A nanobody against an HPr family phosphocarrier protein

A helical leucine, flanked by an isoleucine and an arginine, marks the site considered here on an HPr family phosphocarrier protein from Oscillospiraceae. The binder is a 118-residue nanobody. Every structure below, and every gain, loss or lack of change, is estimated by computation and has not been measured.

Target sequence: MIQKVKIAGVQQIKALVDAACGLDSDVGVHDANGEIADAKSILGILRLDYSRPVQIVSENERALRICVRAVTA

Starting nanobody: EVQLVESGGGLVQPGRSLTLSCAASGFSVDDVRHGWYRQAPGKQRELVAAILNGHTEYADSVKGRFTISRDNAKNSIYLQMNSLRPEDTALYYCAALVDEDYIPKRYWGQGTQVTVSS

Residues are numbered sequentially along each chain, with no antibody numbering scheme. The leucine is target L46, and at the start it meets binder R33 of CDR1 and L97 of CDR3. The nanobody's CDR2 lies against target K14, V17 and S41 to L43, while CDR3 reaches the loops around target G9 and Y50. Each step mutates the current lead, the best design up to that point.

Step 1 makes R33T+H34A in CDR1, and the modelled interface improves greatly. Binder R33 rests against target V10 and L46 and hydrogen bonds to the V10 backbone, whereas threonine only grazes them. Binder position 34 has little contact either way. Elsewhere, binder D31 gains a backbone hydrogen bond to target K14, and framework L47 reaches target L46. Smaller side chains may let the surfaces settle together, though neither mutation can be credited alone. Both are carried forward.

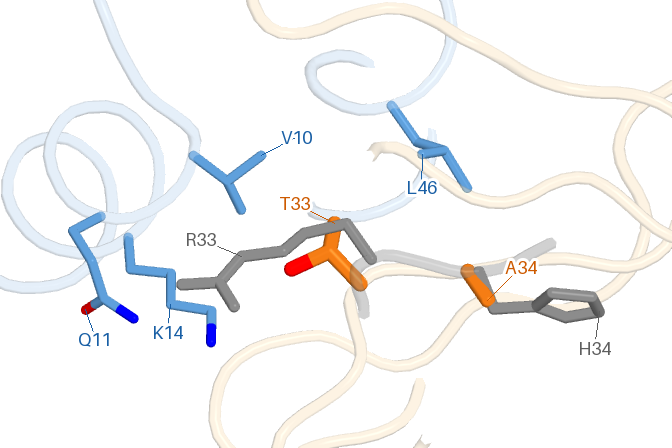
R33T+H34A near target V10, Q11, K14 and L46, with old side chains in gray, new ones in orange and target residues in blue. The close-ups each come from a single predicted structure, whose polar contacts are dashed; a bond that most other predictions lack is treated as absent in the text.

Step 2, N53R+R106M, ranks lower than the current lead. In CDR2, arginine at 53 trades hydrogen bonds to target D18 and the K14 backbone for a salt bridge with D18. In CDR3, methionine touches target L46 but cannot replace the hydrogen bonds from R106 to the backbone of target L46, R47 and L48. That loss plausibly outweighs the new charge pair.

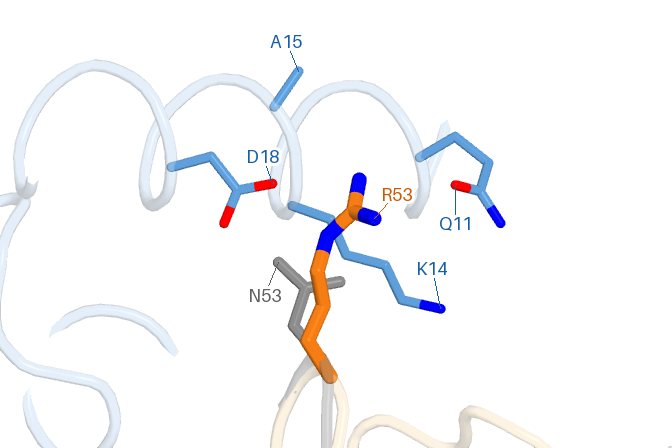
N53R beside target Q11, K14, A15 and D18.

With L97F+R106N in step 3, predicted binding is sharply reduced. Phenylalanine keeps the leucine's contacts with target L46 and Y50 and adds I13. Asparagine, much shorter than arginine, makes none of the bonds to the target backbone, and binder L47 parts from target L46. The missing bonds, the bulkier ring or both could be responsible.

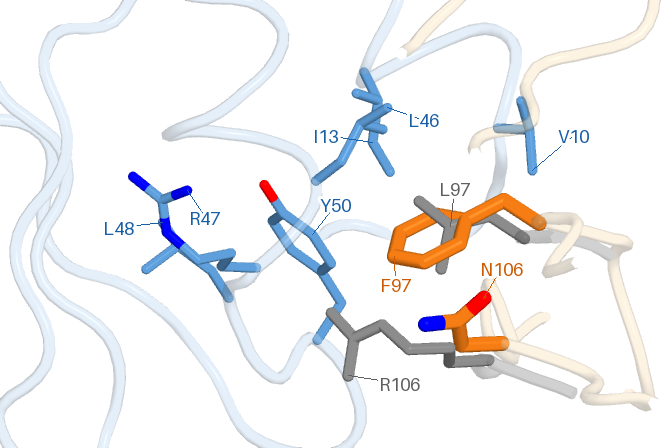
L97F+R106N among target I13, L46, R47, L48 and Y50.

Step 4 introduces L52F+L97W, which is expected to hurt considerably. In CDR2, F52 adds target I13 to the K14, V17 and I42 that leucine already touches. W97 hydrogen bonds to the backbone of target L46 but leaves Y50. Binder R106 also loses its bonds to target L46 and R47, suggesting that the large rings displace their neighbors.

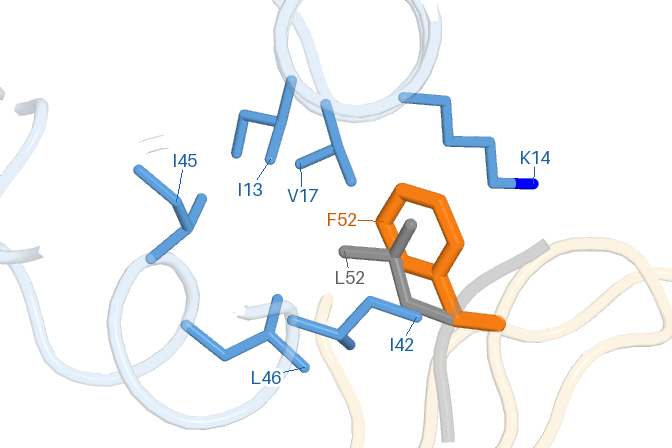
L52F facing target I13, K14, V17, I42, I45 and L46.

In step 5, N53G+H55R in CDR2 is predicted to boost binding. Glycine gives up the asparagine's hydrogen bonds to target K14 and D18. Where H55 hardly reaches target I42, however, arginine lies along target C21 and I42 and forms a salt bridge with D18. Its long stem and charged tip seem suited to a nonpolar patch with an acidic edge, although the glycine may contribute too. The pair joins the current lead, despite the loss of contact between binder L52 and target V17.

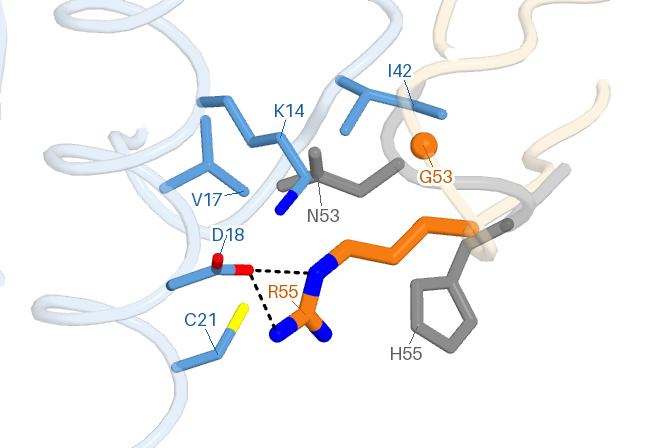
N53G+H55R with target K14, V17, D18, C21 and I42.

Step 6 places L97W+D99I in CDR3 and ranks far lower. The complex cannot be modelled reliably, so there are no new contacts to interpret. In the current lead, L97 meets target L46 and Y50, while D99 sits against target G9 and V10 and hydrogen bonds to the V10 backbone, something an isoleucine side chain cannot do.

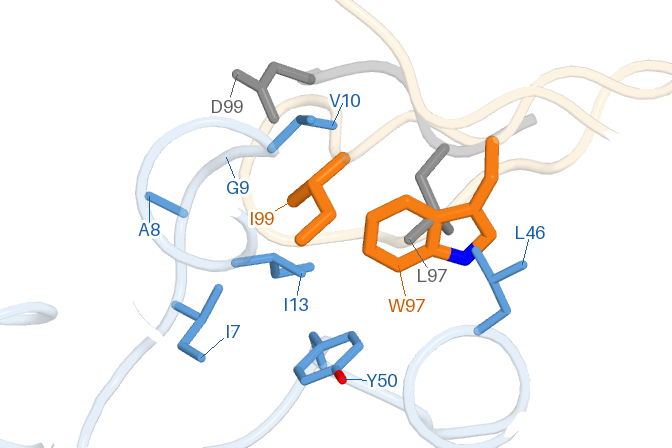
L97W+D99I shown with target G9, V10, I13, L46 and Y50.

Predicted binding is essentially unchanged by L52I+P104L in step 7. Isoleucine keeps target K14 and I42 and adds I13 and I45. In CDR3, leucine covers much the same surface as proline, exchanging target I7 for A8, while binder R106 stops leaning on target R47. The extra contacts bring no net benefit, and the current lead stays.

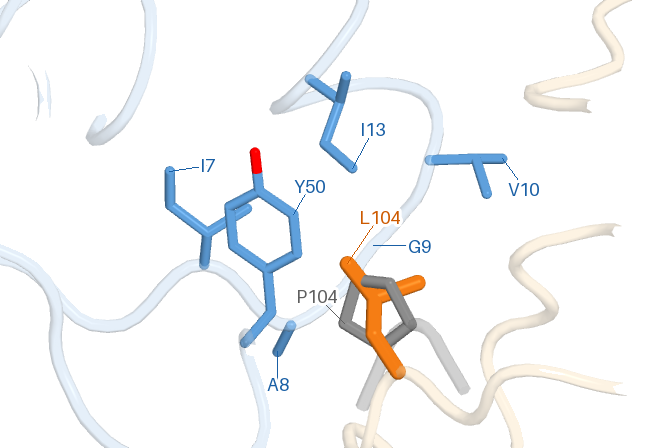
P104L against target I7, A8, G9, V10, I13 and Y50.

Step 8 combines G35I in CDR1 with I51Y in CDR2, and the modelled interface deteriorates. I35 gains a contact with target L46, while binder position 51 stays marginal. Meanwhile binder L47 loses target L46, binder A50 loses target L43, and binder D31 loses its hydrogen bond to target Q11. The added bulk may win one contact by disturbing others.

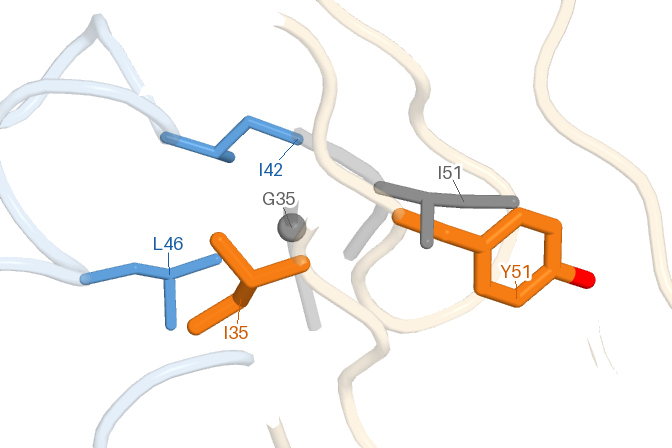
G35I+I51Y near target I42 and L46.

Y58A+R106F, in step 9, is predicted to diminish binding. Position 58 in CDR2 only brushes target L43, before and after. Phenylalanine at 106 touches target L46 but has no donors for the backbone of L46, R47 and L48, and binder L47 and L97 both slip off target L46. The contacts point toward R106F, without separating the two mutations.

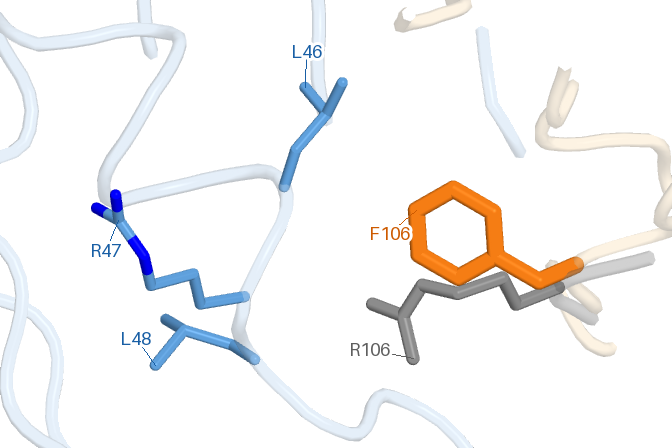
R106F beside target L46, R47 and L48.

Step 10 makes L52I alone, and predicted binding is improved. The branched side chain retains target K14 and I42 and reaches I45, apparently a better fit between the target's helices, even though binder D31 loses its bond to target Q11. L52I is carried forward. Since step 7 starts from the same design, the comparison suggests that P104L cancels this benefit there.

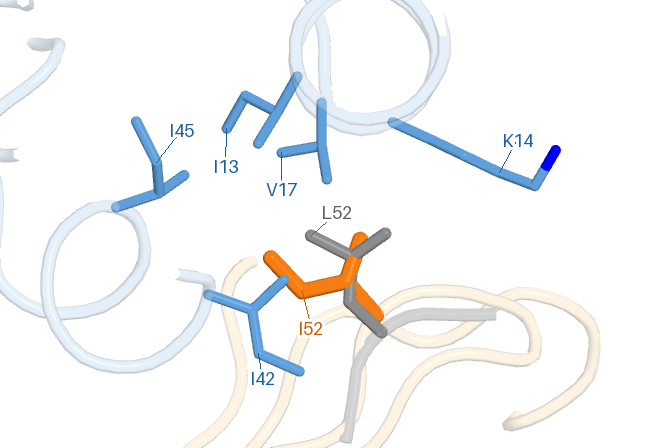
L52I among target I13, K14, V17, I42 and I45.

Step 11, L97W+I103E in CDR3, is expected to hurt. E103 keeps the contact with target S51 and adds a hydrogen bond between its own backbone and that of target A8. Tryptophan again touches target L46 without Y50, while binder L47 comes away from target L46 and R47, and binder A50 from target L43. Crowding at binder position 97 is a reasonable reading, though the glutamate's part is unknown.

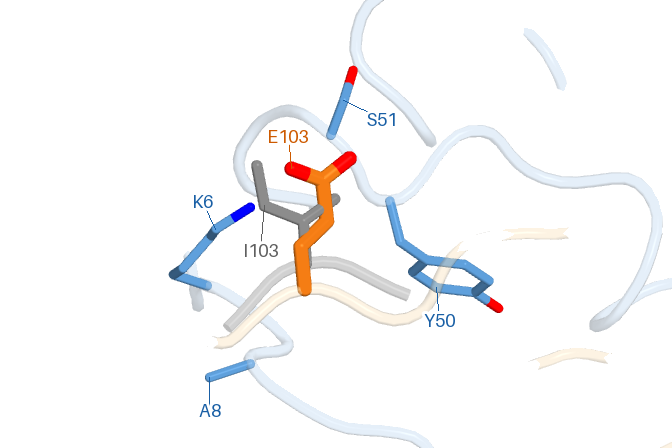
I103E near target K6, A8, Y50 and S51.

The A50M+L97I variant of step 12 ranks far lower. No dependable arrangement of the complex emerges. In the current lead, A50 of CDR2 sits against target I42 and L43, where methionine may lack room. Isoleucine at 97 could also fit target L46 and Y50 less well than leucine does.

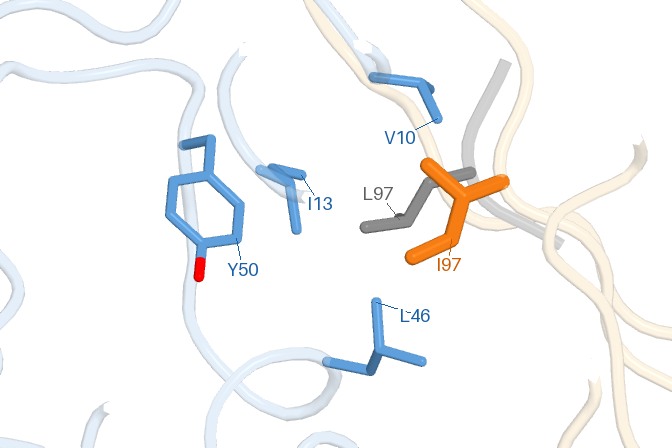
L97I shown with target V10, I13, L46 and Y50.

Step 13 takes R106F by itself, and the modelled interface deteriorates severely. The arginine's hydrogen bonds to the backbone of target L46 and L48 give way to a nonpolar contact with L46, and binder L97 loses its hold on that leucine. Here the cost belongs to one mutation. The likely reason is that carbonyls exposed at the end of the target helix favor a positively charged donor, which also fits the variants carrying methionine or asparagine.

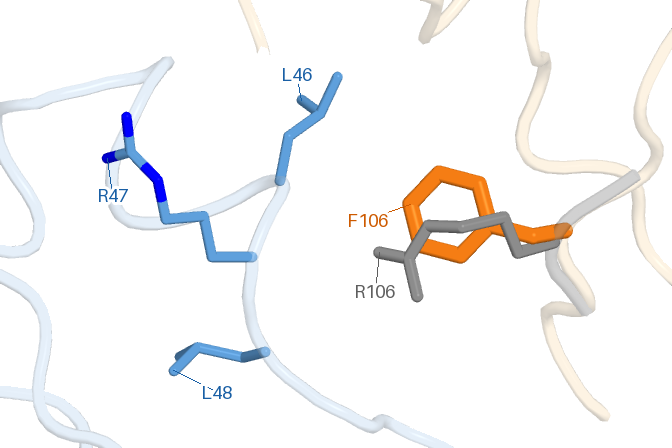
R106F with target L46, R47 and L48.

After Y102A in step 14, predicted binding is about the same. Both side chains at this CDR3 position merely skirt the target loop around K6, I7 and A8, so the ring appears to contribute little. The current lead keeps its tyrosine.

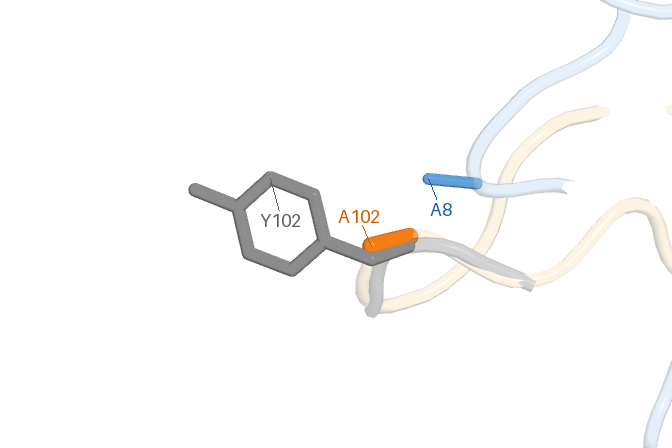
Y102A near target A8.

In step 15, G35P+V98D is predicted to diminish binding greatly. Proline gains contact with target L46, and position 98 in CDR3 remains at the fringe of target V10. Binder A50 loses target L43, and binder R55 loses target I42. These shifts hardly explain so large a drop. Proline may distort its strand, or the new charge may unsettle CDR3.

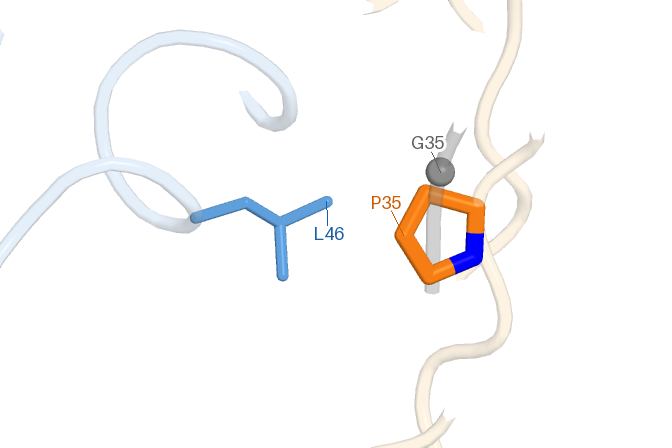
G35P beside target L46.

Step 16 brings D31N+P104M, and predicted binding is reduced. Asparagine touches target K14 as aspartate does, but without the complementary charge. Methionine moves from target I7 toward A8 and V10, while binder D99 no longer rests on target V10 and binder I103 leaves target S51. A flexible residue may hold CDR3 in shape less well than proline, though either mutation could carry the cost.

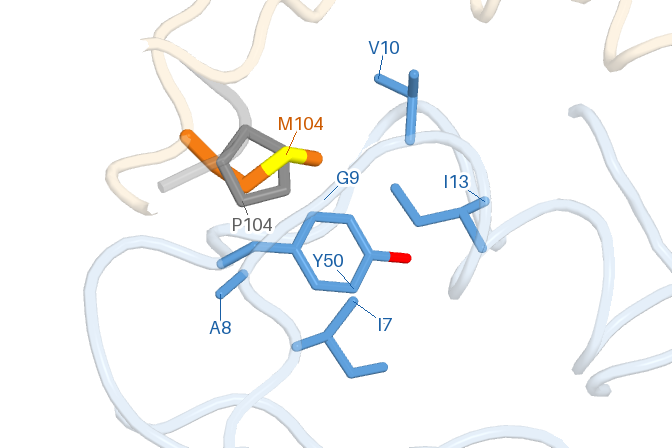
P104M against target I7, A8, G9, V10, I13 and Y50.

A50F, the sole mutation in step 17, ranks far lower. The nanobody cannot be placed on the target with any certainty. Because the alanine's methyl group already meets target I42 and L43, a ring probably has no space, in keeping with the methionine variant of step 12.

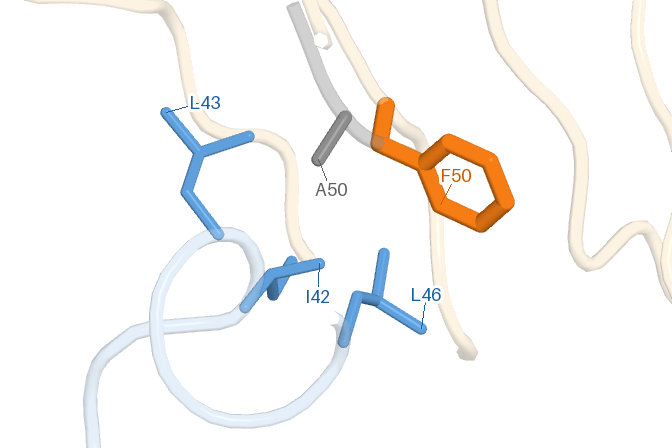
A50F shown with target I42, L43 and L46.

Step 18 makes T33I+P104Y, which is expected to hurt substantially. Isoleucine contacts target V10, I13 and L46, a surface that threonine scarcely reaches. Tyrosine hydrogen bonds to the backbone of target Y50 and S51 but abandons the proline's contacts with target I7, G9 and I13. Leaving that patch may be costly, as may renewed bulk at binder position 33.

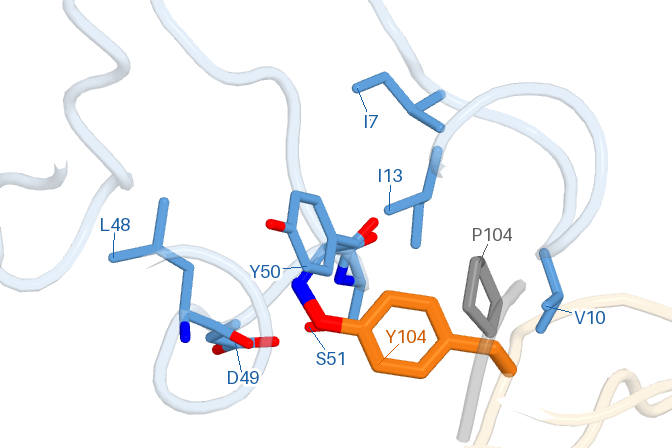
P104Y among target I7, V10, I13, Y50 and S51.

The best design overall is the lead from step 10, which carries R33T+H34A+L52I+N53G+H55R. It ranks far higher than the start, and its interface is predicted with confidence.

Final nanobody: EVQLVESGGGLVQPGRSLTLSCAASGFSVDDVTAGWYRQAPGKQRELVAAIIGGRTEYADSVKGRFTISRDNAKNSIYLQMNSLRPEDTALYYCAALVDEDYIPKRYWGQGTQVTVSS

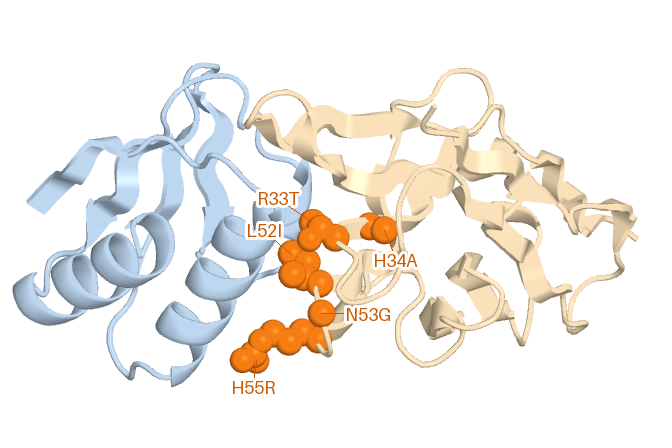
The whole final complex, with the target in pale blue, the binder in pale orange and the side chains that differ from the start as orange spheres.

The predictions favor a binder that covers the target's nonpolar I42, L43, I45 and L46 with modest aliphatic side chains: leucine at 47 and 97, alanine at 50 and isoleucine at 52. Polar anchors surround this center. Binder R106 bonds to the backbone of target L46 and L48, and R55, introduced together with G53, pairs with target D18. Binder E57, never varied, bonds to target S41 and the backbone of I42 and L43, while binder D99 bonds to the backbone of target V10. Proline is the preferred residue at binder position 104, over target I7, G9, I13 and Y50, and the small pair T33 and A34 suits CDR1. Binder position 102 tolerates alanine.

The clearest things to avoid, by these predictions, are a large ring at binder position 50 and the loss of arginine's hydrogen bonds at 106. Every variant that replaces binder L97 or G35 also ranks lower, though always alongside a second mutation. Added bulk often makes a local contact while costing others, so the modelled interface favors side chains that fit the available space and leave the polar anchors in place.